# Reshaping a minibinder for a Cys-tRNA deacylase

Our target was the Cys-tRNA(Pro)/Cys-tRNA(Cys) deacylase from Exiguobacterium.

Target sequence: MSKTNVERLLKQSKIDFESLTYPVDLDDLSAEAVARKINYPLSTIFKTLVLKMVENKYAFVVISGEEELSLKAAAKALHSKKVALVPMKDLEGLTGYVRGGVSAIGAKKNFPVLLSDRAMNEAFIILSAGKRGHQVRLSPYDFLAFTQGILFTNG

Starting binder: MTPEEKQEFIDLFNEVYRKNGLSSVRNSKNKEGRERFVQVASKIVSGDNTGYTLEEFKELAKKALAAQ

Every structure and binding effect here is a model prediction, and experiments might show otherwise.

## 1. K6M and R18H

We began in the binder's first helix, at Lys6 and Arg18, whose contacts were unknown because the starting design had no reliable placement. According to the prediction, this variant bound worse than its parent sequence. It had no reliable placement either, leaving no structural explanation.

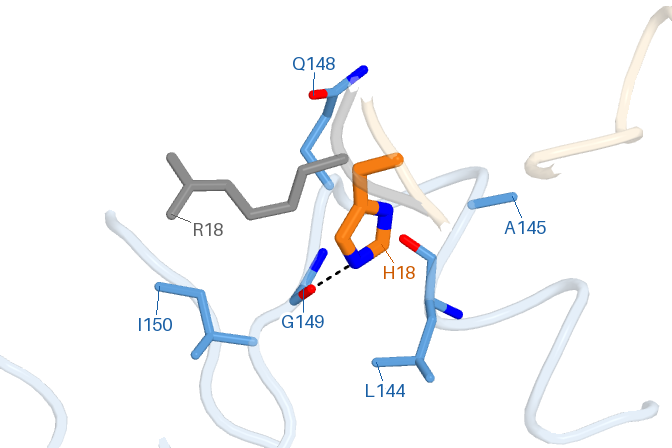
R18H near Gln148 and Ile150, with the old side chain gray, the new one orange and target residues blue. Here and below, any dashes link polar atoms that lie close in one sampled model; the text counts only contacts that most of the models share.

## 2. L12T and S42A

Next came Leu12 in the first helix and Ser42 in the second, both without known contacts. Together, the changes increased predicted affinity and were kept. The binder now settled on the target, with Ala42 grazing the target's Met120 and Asn121, while Thr12 had no lasting partner. Alanine may have steadied the helix, though either change could have been responsible.

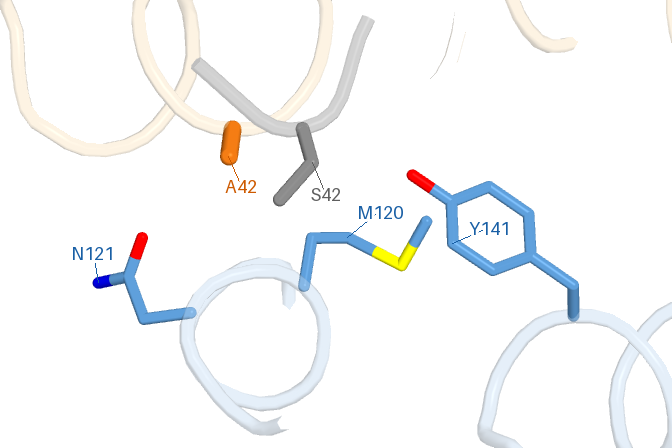
S42A with target Met120, Asn121 and Tyr141.

## 3. A41R

Next door, Ala41 only brushed the target's Tyr141. Swapped into the parent sequence, arginine severely impaired predicted binding, and we dropped it. The complex lost its defined arrangement, suggesting little room here for a long, charged side chain.

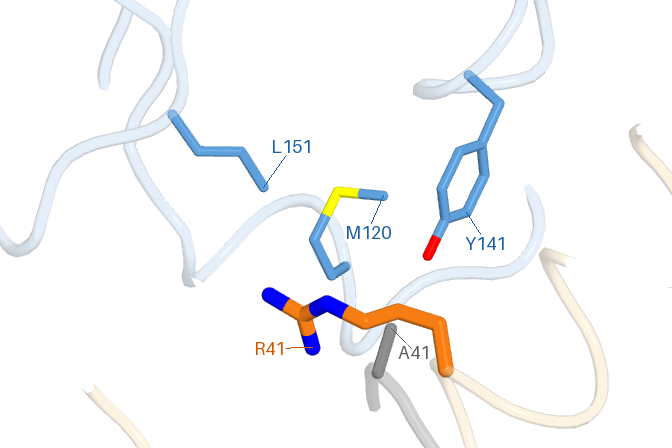
A41R with target Met120, Tyr141 and Leu151.

## 4. R18P, F37Q and A41R

Arg18 hydrogen-bonded to the backbone of the target's Gln148 and lay against Ile150. In the second helix, Phe37 had no regular partner and Ala41 brushed target Tyr141. This variant was a far weaker predicted binder, with no dependable placement, and was discarded. Proline can disrupt a helix, but A41R alone had already produced such a loss.

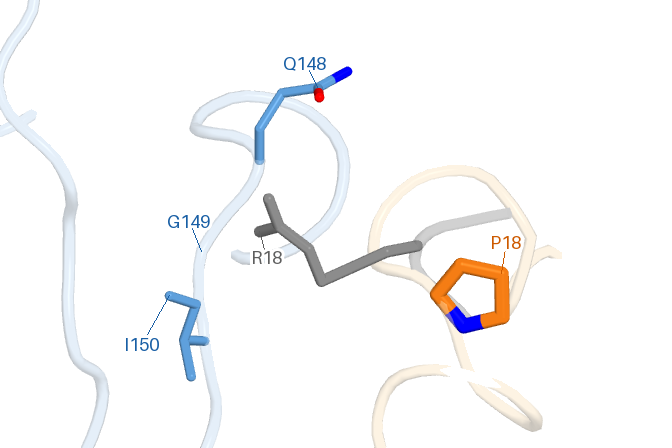
R18P overlaid on the earlier design's pose, with target Gln148, Gly149 and Ile150.

## 5. L22E and A41P

Leu22, in the binder's loop, rested on the target's Ala145, while Ala41 lay near Tyr141. According to the prediction, the variant bound far worse, so the parent sequence stayed. No clear complex emerged. A charge on a nonpolar patch or a proline within a helix could each explain that.

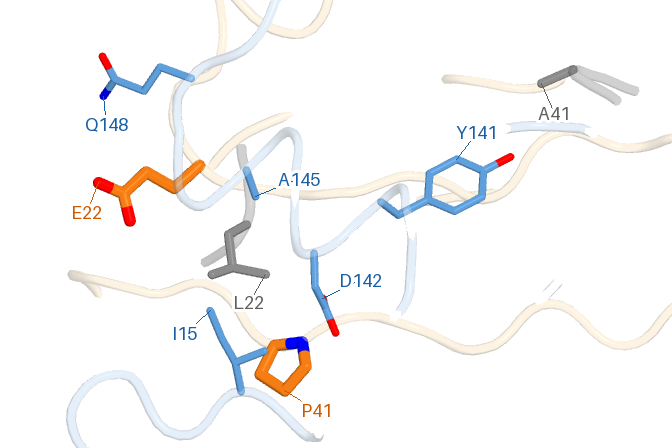
L22E and A41P with target Ile15, Tyr141 and Ala145.

## 6. R26N and V45I

The loop's Arg26 hydrogen-bonded to the backbone of target Lys14, and Val45, in the second helix, sat against target Asp117 and Met120. These changes left predicted affinity essentially unaltered and were not kept. Ile45 additionally reached target Leu151, but Asn26 only grazed target Asp16, and Leu22 left Ala145. Gains and losses may have cancelled.

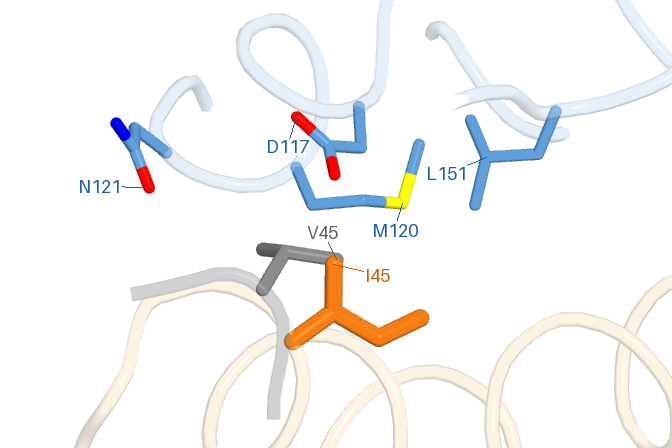
V45I with target Asp117, Met120 and Leu151.

## 7. N14F, L22V and V45H

Asn14, in the first helix, lay against target Ile150 and Leu151 and hydrogen-bonded to the latter's backbone. Leu22 touched target Ala145, and Val45 touched Asp117 and Met120. Swapped in together, the changes sharply impaired predicted binding and were dropped. The placement became uncertain. Phenylalanine cannot supply asparagine's hydrogen bond, but three contact sites had changed at once.

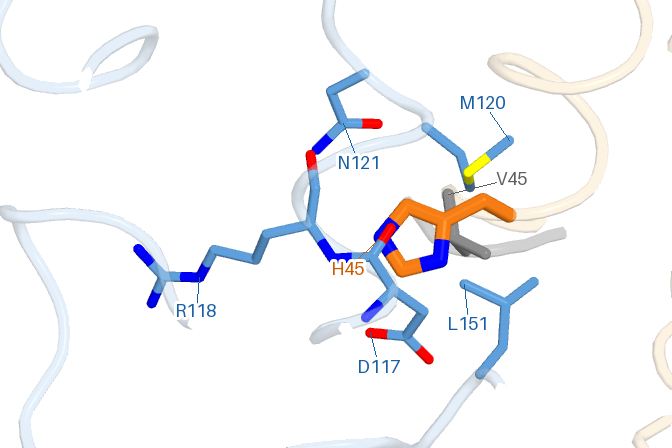
V45H with target Asp117, Met120 and Leu151.

## 8. Y17M, R26N and R34F

Tyr17, in the first helix, touched target Tyr141, Leu144 and Ala145, and hydrogen-bonded to the Tyr141 backbone. Arg26 bonded to target Lys14's backbone, while Arg34, in the second helix, had no regular partner. This variant was a stronger predicted binder and became the parent sequence.

The binder shifted. Met17 rested on Ala145, which Leu22 left; Asn26 grazed target Asp16, and Phe34 made no lasting contact. Flexible methionine may have eased the fit, but the lost contacts hardly explain a gain.

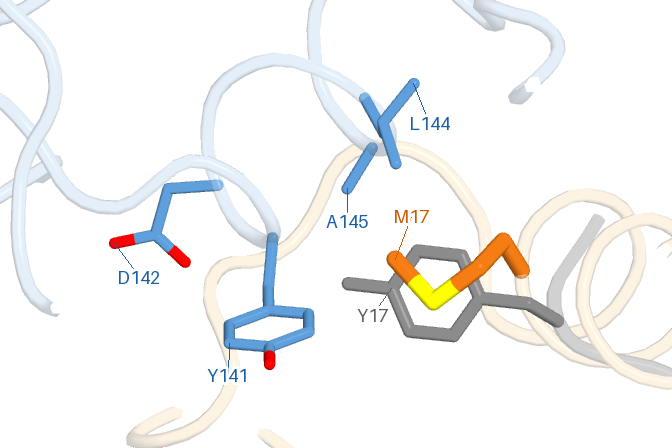
Y17M with target Tyr141, Leu144 and Ala145.

## 9. N14K and S23Q

Asn14 still held target Ile150 and Leu151, and the loop's Ser23 brushed target Ala145. According to the prediction, this variant bound far worse, and we left it behind. It had no reliable placement. Lysine probably could not reproduce asparagine's short reach to the backbone, though S23Q may also have mattered.

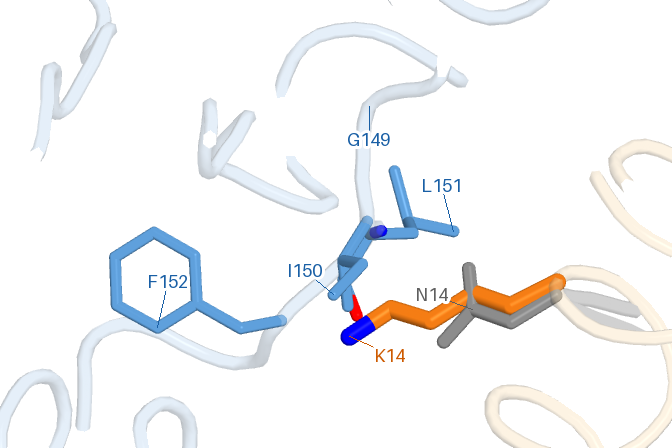
N14K overlaid on the earlier design's pose, with target Ile150, Leu151 and Phe152.

## 10. Q39E and V45I

In the second helix, Gln39 had no regular partner, and Val45 touched target Asp117 and Met120. The pair increased predicted affinity and was carried forward. The binder shifted, with Ile45 again reaching target Leu151 and Glu39 making no steady contact. The extra carbon plausibly filled a nonpolar gap, although V45I had brought no net gain alongside R26N earlier.

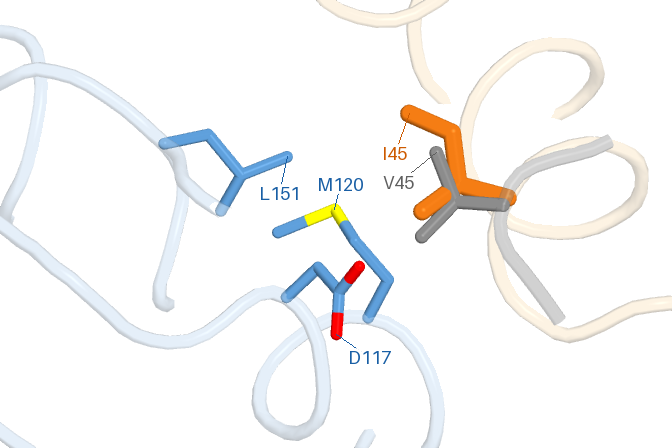
V45I with target Asp117, Met120 and Leu151.

## 11. M17W and I45Y

Met17 now lay against target Tyr141 and Ala145, and Ile45 against Asp117, Met120 and Leu151. Swapped into the parent sequence, the two aromatics greatly impaired predicted binding and were discarded.

Yet Trp17 added target Leu144, Tyr45 hydrogen-bonded to Asp117, and the binder's Phe13 reached Met120. Tyr45 did lose Leu151. Perhaps the rings fitted awkwardly; extra contacts need not mean a better fit.

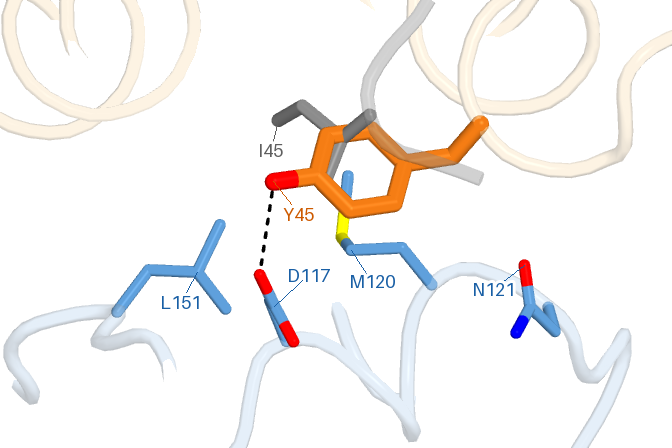
I45Y with target Asp117, Met120 and Leu151.

## 12. G21K and L22A

Back in the loop, Gly21 brushed target Ala145, and Leu22 now rested on target Phe146. This variant was predicted to be about as effective a binder, so the parent sequence stayed.

The binder moved, and Lys21 hydrogen-bonded to target Gln148 and the Phe111 backbone. Ala22 lost its partner, while Phe13, Asn14 and Met17 lost packing on target Tyr141, Leu151 and Ala145, respectively. One set of contacts apparently compensated for another.

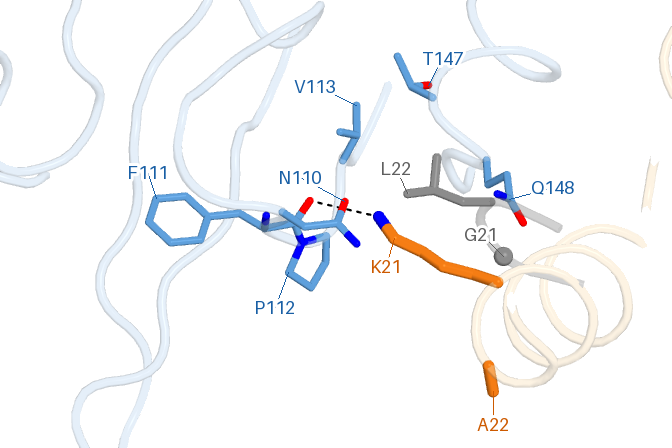
G21K and L22A, with the old binder overlaid on the new pose, near target Phe111, Thr147 and Gln148.

## 13. K6N and I10Y

In the first helix, Lys6 formed a salt bridge with target Asp117, and Ile10 touched target Leu151. According to the prediction, the variant bound far worse, and it was dropped. No defined complex remained. Asparagine removed the complementary charge, and tyrosine may have crowded the surface.

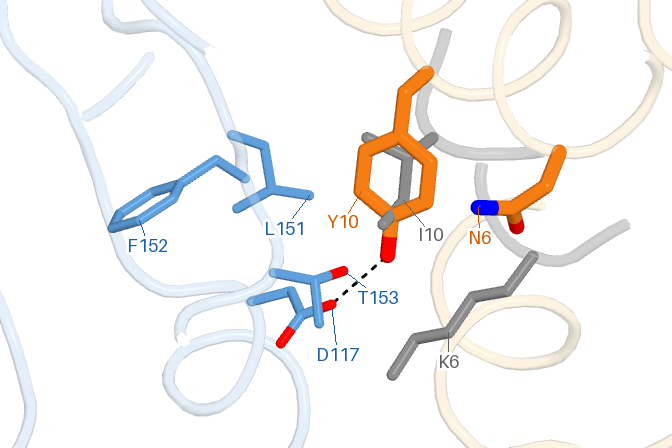
I10Y and K6N with target Asp117, Leu151 and Thr153.

## 14. L22I

Here only Leu22, the loop's contact with target Phe146, changed. Isoleucine decreased predicted affinity and was not kept. It still touched Phe146, but Ile45 lost target Asp117 while Met17 gained Leu144. Branching closer to the backbone may have altered how the binder sat.

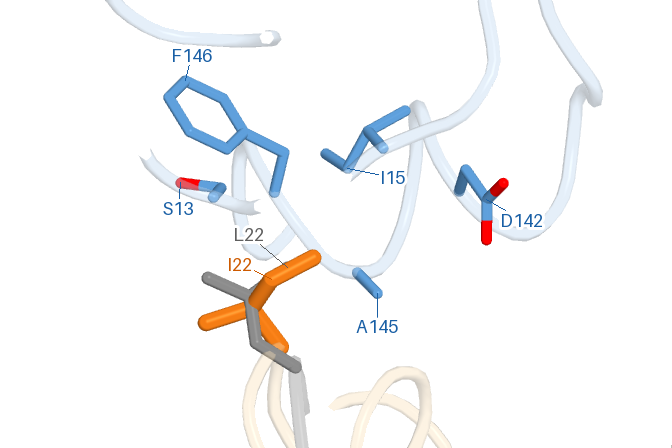
L22I with target Ile15, Ala145 and Phe146.

## 15. G33A and V38T

In the second helix, Gly33 had no regular partner, and Val38 lay against target Tyr141. Swapped in together, the changes boosted predicted binding, and both stayed. Thr38 kept the packing and added a hydrogen bond from its backbone to Tyr141. Ala33 made no steady contact but may have stabilized the helix, so we cannot separate their contributions.

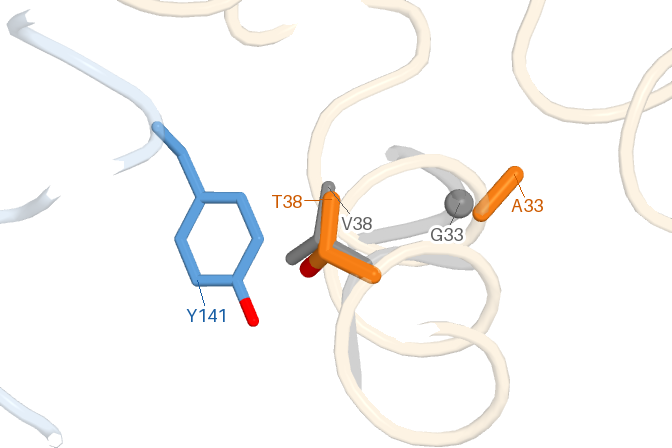
V38T and G33A with target Tyr141.

## 16. A42Y

Ala42 lightly touched target Met120 and Tyr141. The tyrosine variant was a far weaker predicted binder and was set aside. Tyr42 pressed against Met120, and the binder's Ile10 reached target Asp117. As at position 41, a large side chain probably obstructed the helix's close approach.

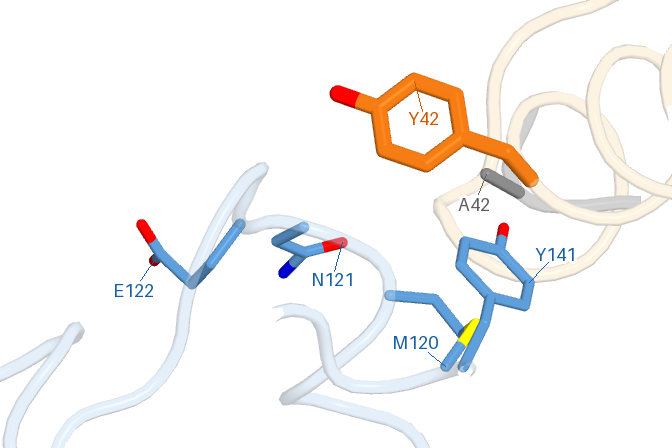
A42Y with target Met120, Asn121 and Tyr141.

## 17. N20L

Asn20, late in the first helix, had no regular target partner. According to the prediction, the leucine variant bound better, and it became the parent sequence. Leu20 had no such partner either, but the loop's Val25 now met target Ile15. Leucine may have acted indirectly, steadying the helix end and positioning the loop.

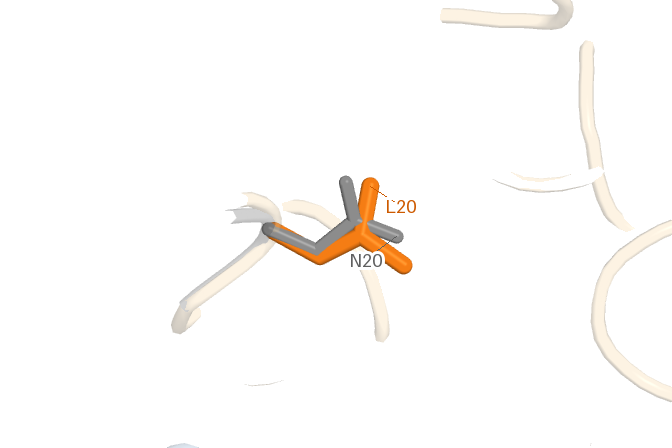
N20L, with no target residue close enough to be drawn.

## 18. K6R

We returned to Lys6 and its salt bridge with target Asp117. Arginine did not appreciably alter predicted affinity, so lysine stayed. Arg6 preserved the bridge and added a hydrogen bond to target Thr153, suggesting that the shared positive charge was what mattered.

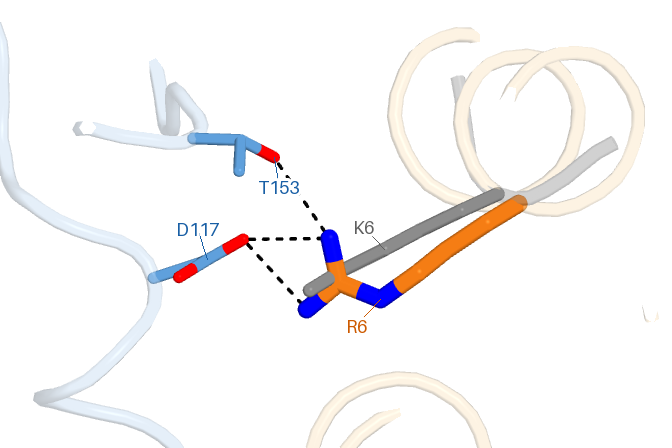
K6R with target Asp117 and Thr153.

## 19. I10V, N14H and G21S

Ile10 brushed target Asp117, Leu151 and Thr153; Asn14 held Ile150 and Leu151; and Gly21 grazed Ala145 and Gln148. Swapped in together, the changes severely impaired predicted binding and were dropped.

The binder shifted. His14 retained only Ile150, while Val10 and Ser21 had no steady partners. Lys6 lost its salt bridge, and Phe13 left target Tyr141 and Leu144. New contacts from Met17 and Leu20 apparently could not compensate.

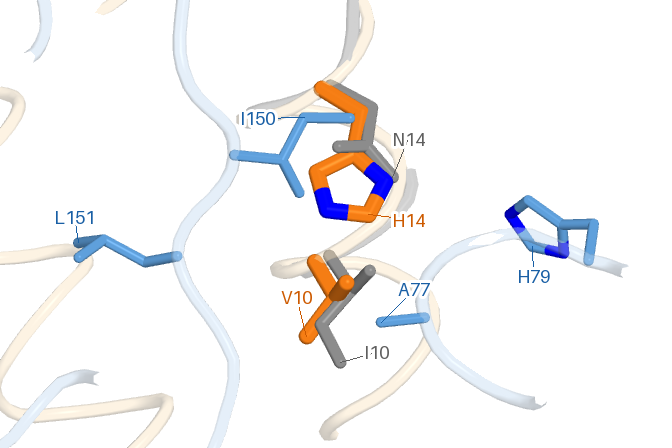
N14H and I10V, with the old binder overlaid on the new pose, near target Ile150 and Leu151.

## The resulting design

The best design was variant 17, carrying L12T, Y17M, N20L, R26N, G33A, R34F, V38T, Q39E, S42A and V45I. It had a confidently modelled interface and was predicted to bind far better than the start.

Final binder: MTPEEKQEFIDTFNEVMRKLGLSSVNNSKNKEAFERFTEVAAKIISGDNTGYTLEEFKELAKKALAAQ

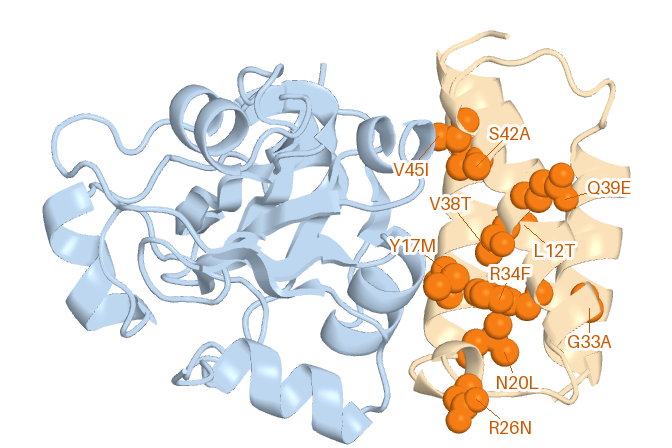
The whole final complex, with the target pale blue, the binder pale orange and side chains differing from the start as orange spheres.

## What this target wants

The predictions favor a largely nonpolar core, with the binder's Phe13 against target Met120, Tyr141, Leu144 and Leu151. Met17 and Thr38 flank that tyrosine, and the medium-sized Ile45 spans target Asp117, Met120 and Leu151. In the loop, Leu22 covers target Ala145 and Phe146, and Val25 meets Ile15.

They also favor two polar anchors: lysine or arginine at binder position 6, facing target Asp117, and asparagine at 14, bonding to target Leu151's backbone. Every variant replacing Asn14 fared far worse in the predictions, though each carried other changes. Outside the interface, leucine was preferred to asparagine at 20.

The clearest things to avoid are large side chains at 41 and 42, where alanine was favored, and isoleucine at 22. Evidence from combined changes also cautions against helix prolines and against pairing bulky aromatics at 17 and 45.